Designing a minibinder for Syntrophothermus thioredoxin

The binder covers a patch of Syntrophothermus thioredoxin formed by two helical stretches, nearby loops and part of a strand. Aromatic and aliphatic side chains lie there among polar and acidic ones.

Target sequence: MSAIIDVGTSEFVEEVLTSQLPVLVVFRAPWCGFCQLMNRVLEAIARDYDGRLKVVRVNADENRNLAAWYEVYAVPETILFVDGHEQQRITGYRERDELARMINRVIFHA

Starting minibinder, 63 residues: SEADRQMFVALLAEALKLPPERMVKGLKAIVDQGRKRGLDVPVDLDEDPERSVDYLRRVAASQ

Backbone model:
């Protein structure tokens, strides 16, 4: 349940837009050093929120139209979806505690 | 834009592959996003999967 899923356009509706759990979507690219650093943060988030949050990564280079649709112009870009609707987003690298605060604000209204 | 419309069409097509309960949820989310981006989305496109199928057929025919 804590596995991070890599998705593209063909999986996005099923894995993100119709999810019954909130979904943390992270747009990334293989050339992005901060995206690499953020993997460990995302692993911690996935463990901390097991059963309460789905964590998904999108390769922005391989899914340029999807990235443009959500106006993602820099990576990493993190977007929290609830019931198929964007609730919050953060541009750039963030530590676990900052991401957790954003997630808690939406999920627990804190 | 044409790129936005093409993405909208692709997402609708993906939603129509899902089981009925998830299909309706997906269609509603996609329609909402299309309207927010300024696309001229037919009224009640997300009300019935058949309306989304008809829309996709019309778009394909116009190509």
């Amino acid at each position: 349940m804590s596995a991070i899923i890599d998705v593209g356009t063909s999986e996005f509706v099923e894995e993100v837009l119709t999810s019954q759990l909130p979904v943390l979507v992270v747009f990334r690219a293989p050339w992005c050093g901060f995206c690499q650093l953020m993997n460990r943060v995302l692993e911690a988030i996935a463990r901390d929120y097991d059963g309460r949050l789905k964590v998904v990564r999108v390769n922005a280079d391989e899914n340029r139209n999807l990235a443009a649709w959500y106006e993602v112009y820099a990576v990493p870009e993190t977007i929290l979806f609830v019931d198929g609707h964007e609730q919050q987003r953060i541009t750039g690298y963030r530590e676990r505690d900052e991401l957790a605060r954003m997630i808690n604000r939406v999920i627990f209204h804190a | 834009s044409e790129a936005d419309r093409q993405m909208f069409v692709a997402l609708l097509a993906e939603a129509l592959k899902l089981p009925p309960e998830r299909m309706v949820k997906g269609l509603k989310a996609i329609v909402d996003q299309g309207r927010k981006r300024g696309l001229d989305v037919p009224v009640d496109l997300d009300e019935d999967p058949e309306r989304s199928v008809d829309y996709l057929r019309r778009v394909a025919a116009s190509q």

All structures and effects described here are a model's predictions, plausible but unverified by experiment. Each mutant is made from the running best and compared with it, and replacements are always in the binder.

1. What does Leu11→Ile + Arg37→Glu do? In the first helix, Leu11 touches target Val13 and Trp69; in the second, Arg37 contacts Trp69 and forms a salt bridge with target Glu71. Predicted binding hardly changes. Ile11 loses Trp69 and Glu37 brings like charge near Glu71, so the contacts do not explain the tolerance.

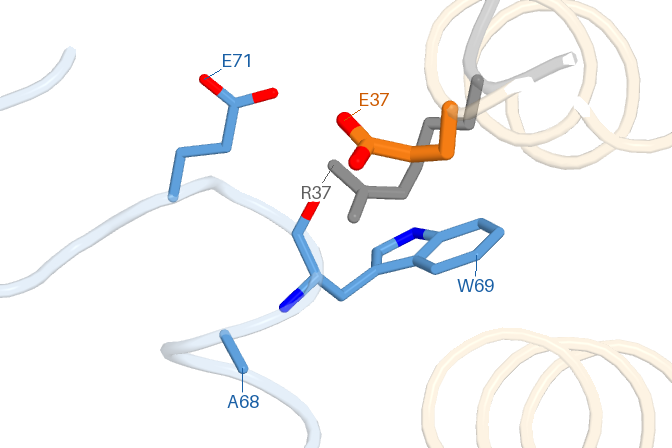
Arg37→Glu near target Ala68, Trp69 and Glu71, with the old side chain gray, the new one orange and the target blue. Dashes in these pictures mark polar contacts in a single prediction; a bond that most other predictions lack is treated as absent in the text.

2. What about Arg37→Gln alone? Besides pairing with Glu71, the arginine packs against target Trp69 and hydrogen-bonds to its backbone. The mutant scores level with the running best. Glutamine keeps both Trp69 contacts, suggesting that the salt bridge is dispensable.

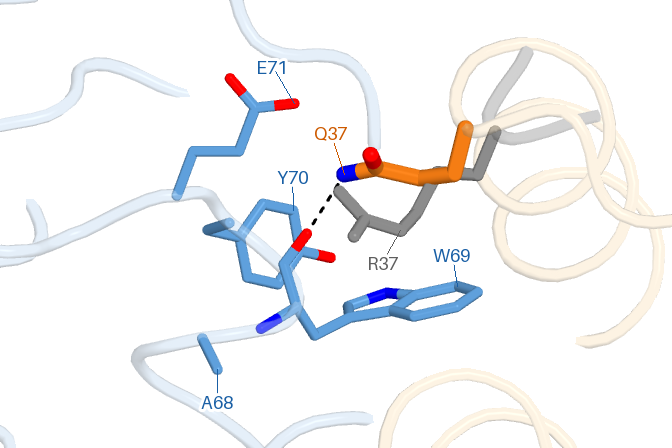
Arg37→Gln near target Trp69, Tyr70 and Glu71.

3. How does Met7→Gln + Arg22→Lys fare? First-helix Met7 lies against target Thr9, Asn65, Leu66 and Trp69, while second-helix Arg22 bonds to target Glu14 and Thr18. The predicted effect is positive, and this becomes the running best. Gln7 hydrogen-bonds to Thr9 and retains the other packing; Lys22 keeps the Glu14 salt bridge but loses arginine's hydrogen bonds. An amide may suit the partly polar surroundings of position 7, though either replacement could be responsible.

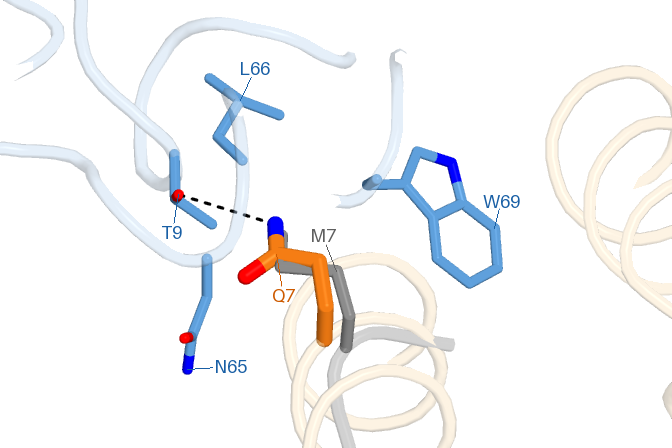
Met7→Gln among target Thr9, Asn65, Leu66 and Trp69.

4. What follows from Ala10→Ser + Lys25→Ser? First-helix Ala10 grazes target Thr9. Second-helix Lys25 touches target Thr18, bonds to the Ser19 backbone and pairs with Asp83. The predicted effect is neutral. Ser10 remains peripheral and Ser25 only brushes Thr18, so lysine's bonds apparently contribute little.

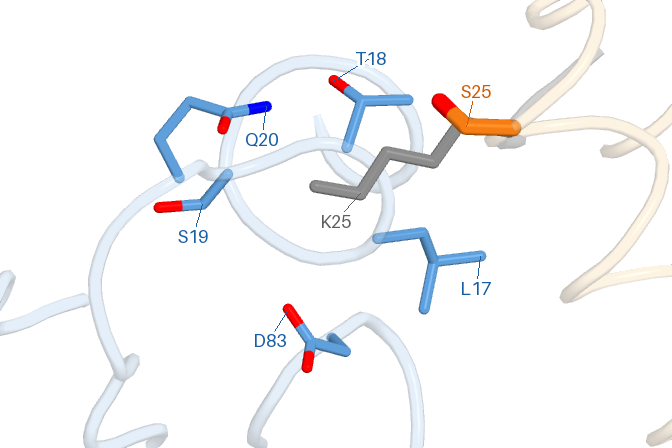
Lys25→Ser near target Thr18, Ser19 and Asp83.

5. And Lys25→Ser + Leu39→Arg? Lys25 reaches target Thr18, Ser19 and Asp83, and Leu39, in a loop, rests on target Trp69. The modelled interface deteriorates sharply. Arg39 still touches Trp69 and bonds to the target's Ala68 backbone, but binder Gln7 loses Thr9 and Leu66. Since Ser25 was tolerated before, charge at position 39 is the likelier cause, although it is not tested alone.

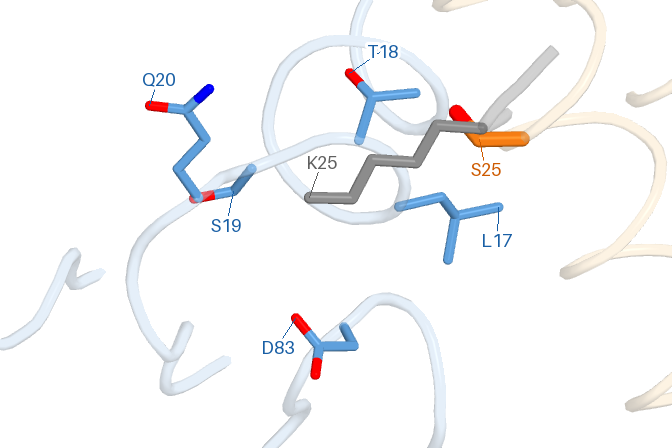
Lys25→Ser beside target Thr18, Ser19 and Asp83.

6. What happens with Gln7→Glu + Gly34→Met? Gln7 hydrogen-bonds to target Thr9, and second-helix Gly34 scarcely reaches target Trp69. The pair is predicted to diminish binding. Glu7 keeps the bond and Met34 packs against Trp69, while binder Gln33 loses its side-chain bonds to Trp69 and Tyr70. Partly burying a charge at position 7 may be costly, but the two effects cannot be separated.

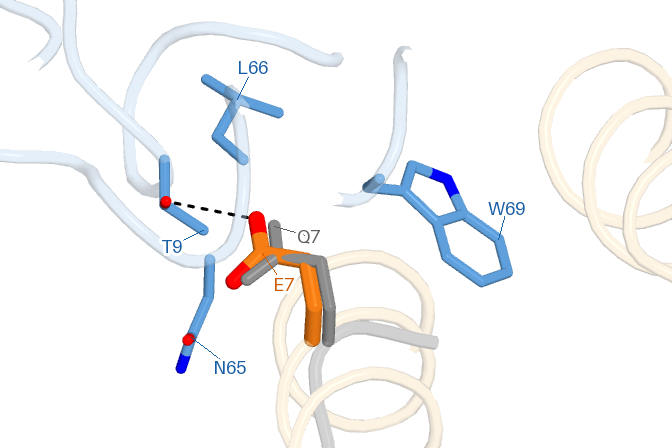
Gln7→Glu among target Thr9, Asn65, Leu66 and Trp69.

7. What does Leu11→Ile do by itself? The leucine sits against target Val13 and Trp69. Predicted binding stays much the same. Isoleucine keeps both partners, so either hydrophobic shape seems to fit. Binder Gln7 loses its bond to Thr9 here without evident cost.

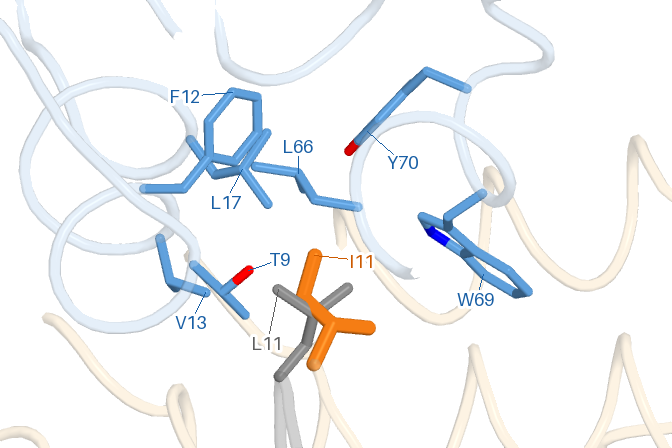
Leu11→Ile near target Val13, Leu66 and Trp69.

8. How does Phe8→Trp + Ala29→Ser compare? First-helix Phe8 leans on target Trp69, and second-helix Ala29 on target Leu17 and Gly84. The mutant scores about even. Both new residues keep these partners, and Ser29 bonds to the Gly84 backbone. Binder Gln33 loses its own bond there, perhaps offsetting the gain.

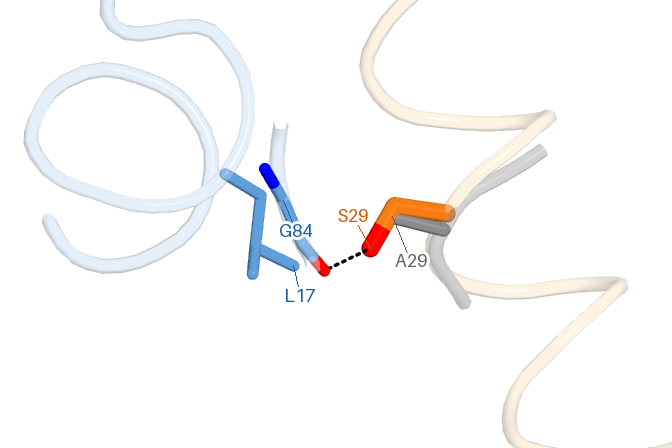
Ala29→Ser beside target Leu17 and Gly84.

9. What comes of Glu14→Arg + Ala29→Tyr? The binder's Glu14, in the first helix, touches target Ser10 and Val13; Ala29 meets Leu17 and Gly84. This is a poorer predicted binder. Arg14 bonds to the Ser10 backbone but leaves Val13, and Tyr29 extends to target Asp83 and His85. Binder Lys22 and Lys25 lose Thr18, hinting that the ring displaces their helix, though Arg14 may share the blame.

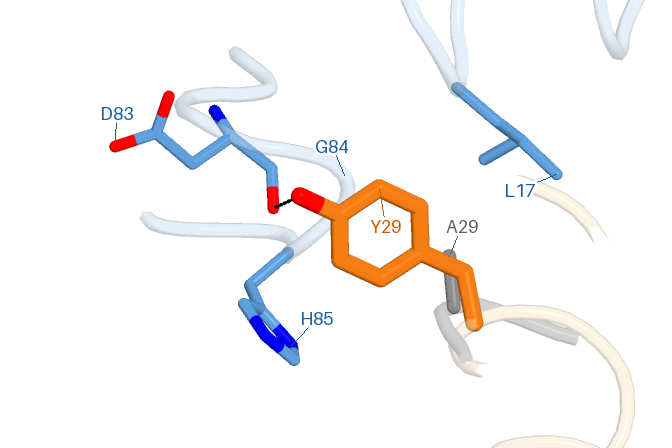
Ala29→Tyr with target Leu17, Asp83, Gly84 and His85.

10. What is the effect of Asp4→Met? Early in the first helix, Asp4 touches target Trp69. The modelled interface holds steady. Methionine also packs there, but binder Leu39 loses the ring, possibly trading one hydrophobic contact for another.

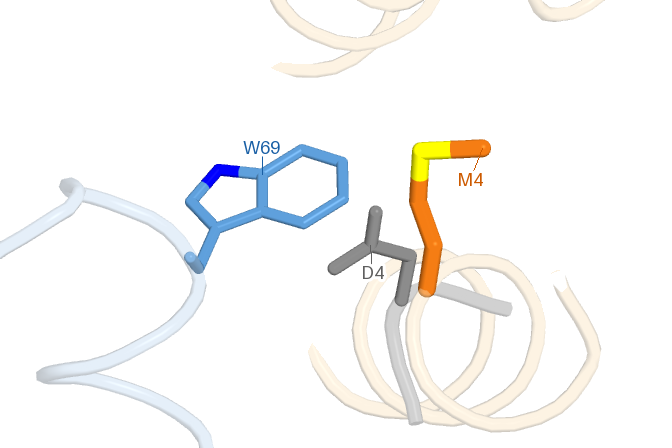
Asp4→Met beside target Trp69.

11. And Asp4→Ala? Again, the aspartate's partner is target Trp69. The predicted effect is negligible. Even alanine reaches the ring, suggesting that neither charge nor length matters much here.

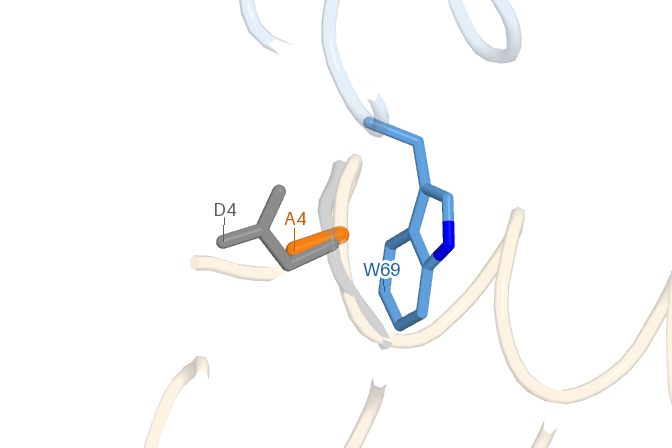
Asp4→Ala beside target Trp69.

12. What does Gly34→Phe bring? The glycine lies at the fringe of target Trp69. The mutant scores alongside the running best. Phe34 packs against the tryptophan, while binder Gln33 exchanges its hydrogen bonds for one to the Trp69 backbone. Gain and loss may cancel.

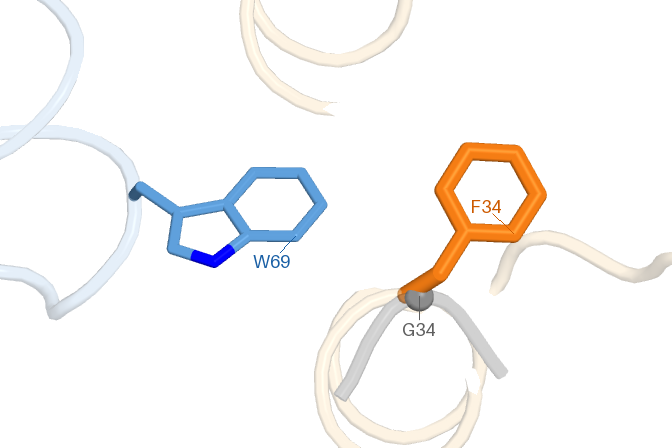
Gly34→Phe next to target Trp69.

13. How does Phe8→Tyr + Glu14→Lys turn out? Phe8 contacts target Trp69, and binder Glu14 contacts target Ser10 and Val13. Predicted binding is essentially unchanged. Both replacements preserve those contacts, so position 14 probably supplies packing more than a particular charge.

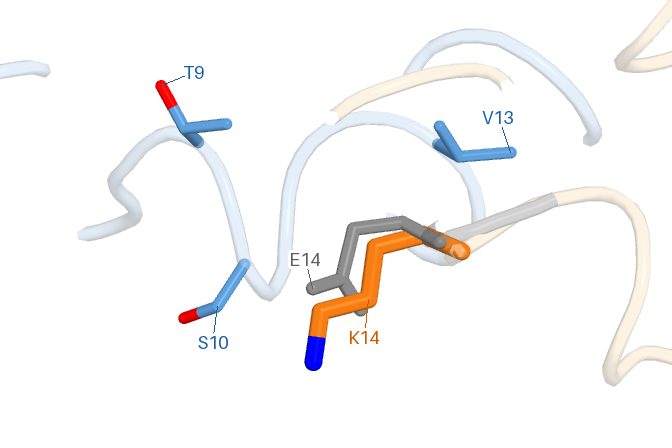
Glu14→Lys near target Thr9, Ser10 and Val13.

14. What about Ala15→Ile? This first-helix alanine only skims target Val13. The predicted effect is negative. Ile15 packs against Val13, while binder Ile30 loses it and Gln33 loses its side-chain bonds to Trp69 and Tyr70. Crowding is possible, but the previous mutant tolerated the same losses, so the contacts leave the cause unclear.

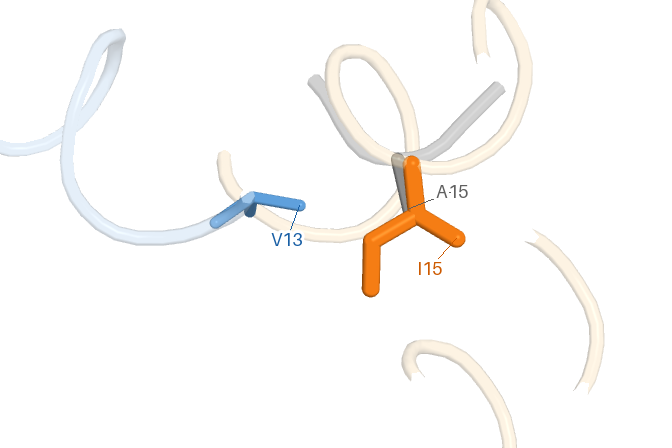
Ala15→Ile beside target Val13.

15. What results from Ala29→Val? The alanine faces target Leu17 and Gly84. The replacement is predicted to boost binding and joins the running best. Valine has the same partners, and binder Asp32 stops packing against target His85. A compact hydrophobic group probably fills this space better than alanine or serine, without tyrosine's bulk.

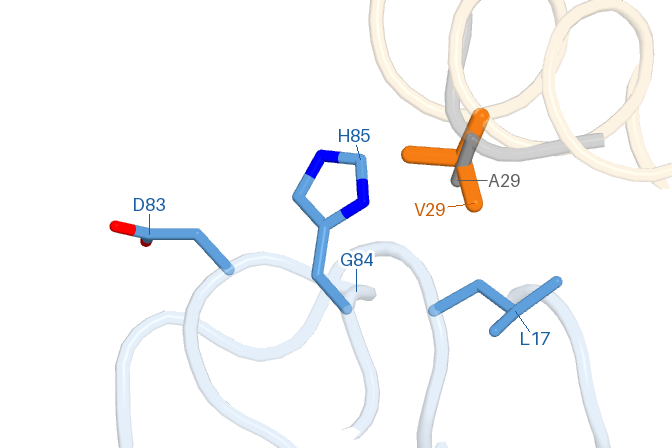
Ala29→Val with target Leu17, Asp83, Gly84 and His85.

16. How does Lys22→Glu + Ile30→Met perform? Lys22 now only grazes target Glu14 and Thr18, while second-helix Ile30 packs against target Val13. The mutant scores far below the running best. Met30 leaves Val13 and merely brushes Leu17 and Trp69, and Glu22 makes little contact. Lost packing, repulsion from the target's Glu14, or both could account for this.

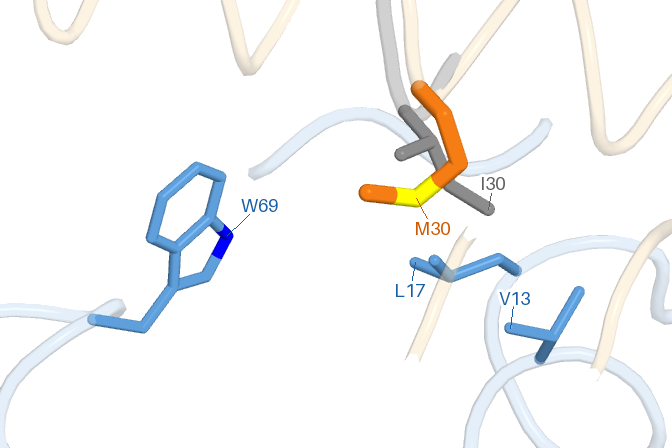
Ile30→Met near target Val13, Leu17 and Trp69.

17. What does Ala3→Asp do? Near the start of the first helix, Ala3 is just within reach of target Asn65. The predicted effect is neutral. Aspartate stays equally remote, probably keeping its charge in solvent.

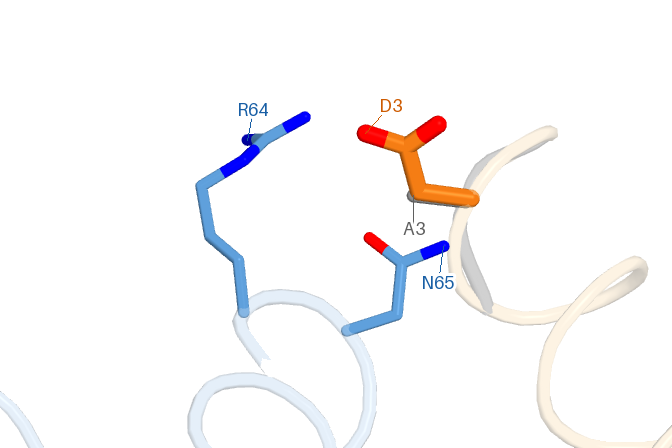
Ala3→Asp near target Arg64 and Asn65.

The overall best is mutant 15, carrying Met7→Gln + Arg22→Lys + Ala29→Val. It is a far better predicted binder than the start, and its interface is modelled with confidence.

Final sequence: SEADRQQFVALLAEALKLPPEKMVKGLKVIVDQGRKRGLDVPVDLDEDPERSVDYLRRVAASQ

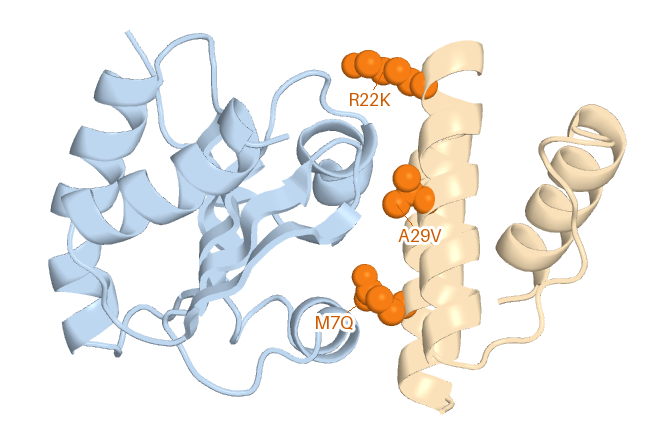
The final complex, with the target pale blue, the binder pale orange and side chains that differ from the start as orange spheres.

What does this target want? The predictions favor enclosing its Trp69 with binder positions 4, 7, 8, 11, 33, 37 and 39, and covering its Val13 with positions 11, 14 and 30. They favor valine at 29, against target Leu17 and Gly84, and glutamine at 7 together with lysine at 22. Aromatic rings suit position 8, and leucine or isoleucine suits 11. Ile30 and Leu39 are best kept, as is Gln33, which bonds to target Trp69 and Tyr70 but is never varied. Positions 3, 4, 10, 25 and 37 appear permissive.

The predictions argue against isoleucine at 15. They also caution against Glu7, Glu22, Tyr29, Met30 and Arg39 in the binder, and less clearly Arg14 and Met34, although each of these appears only alongside another replacement.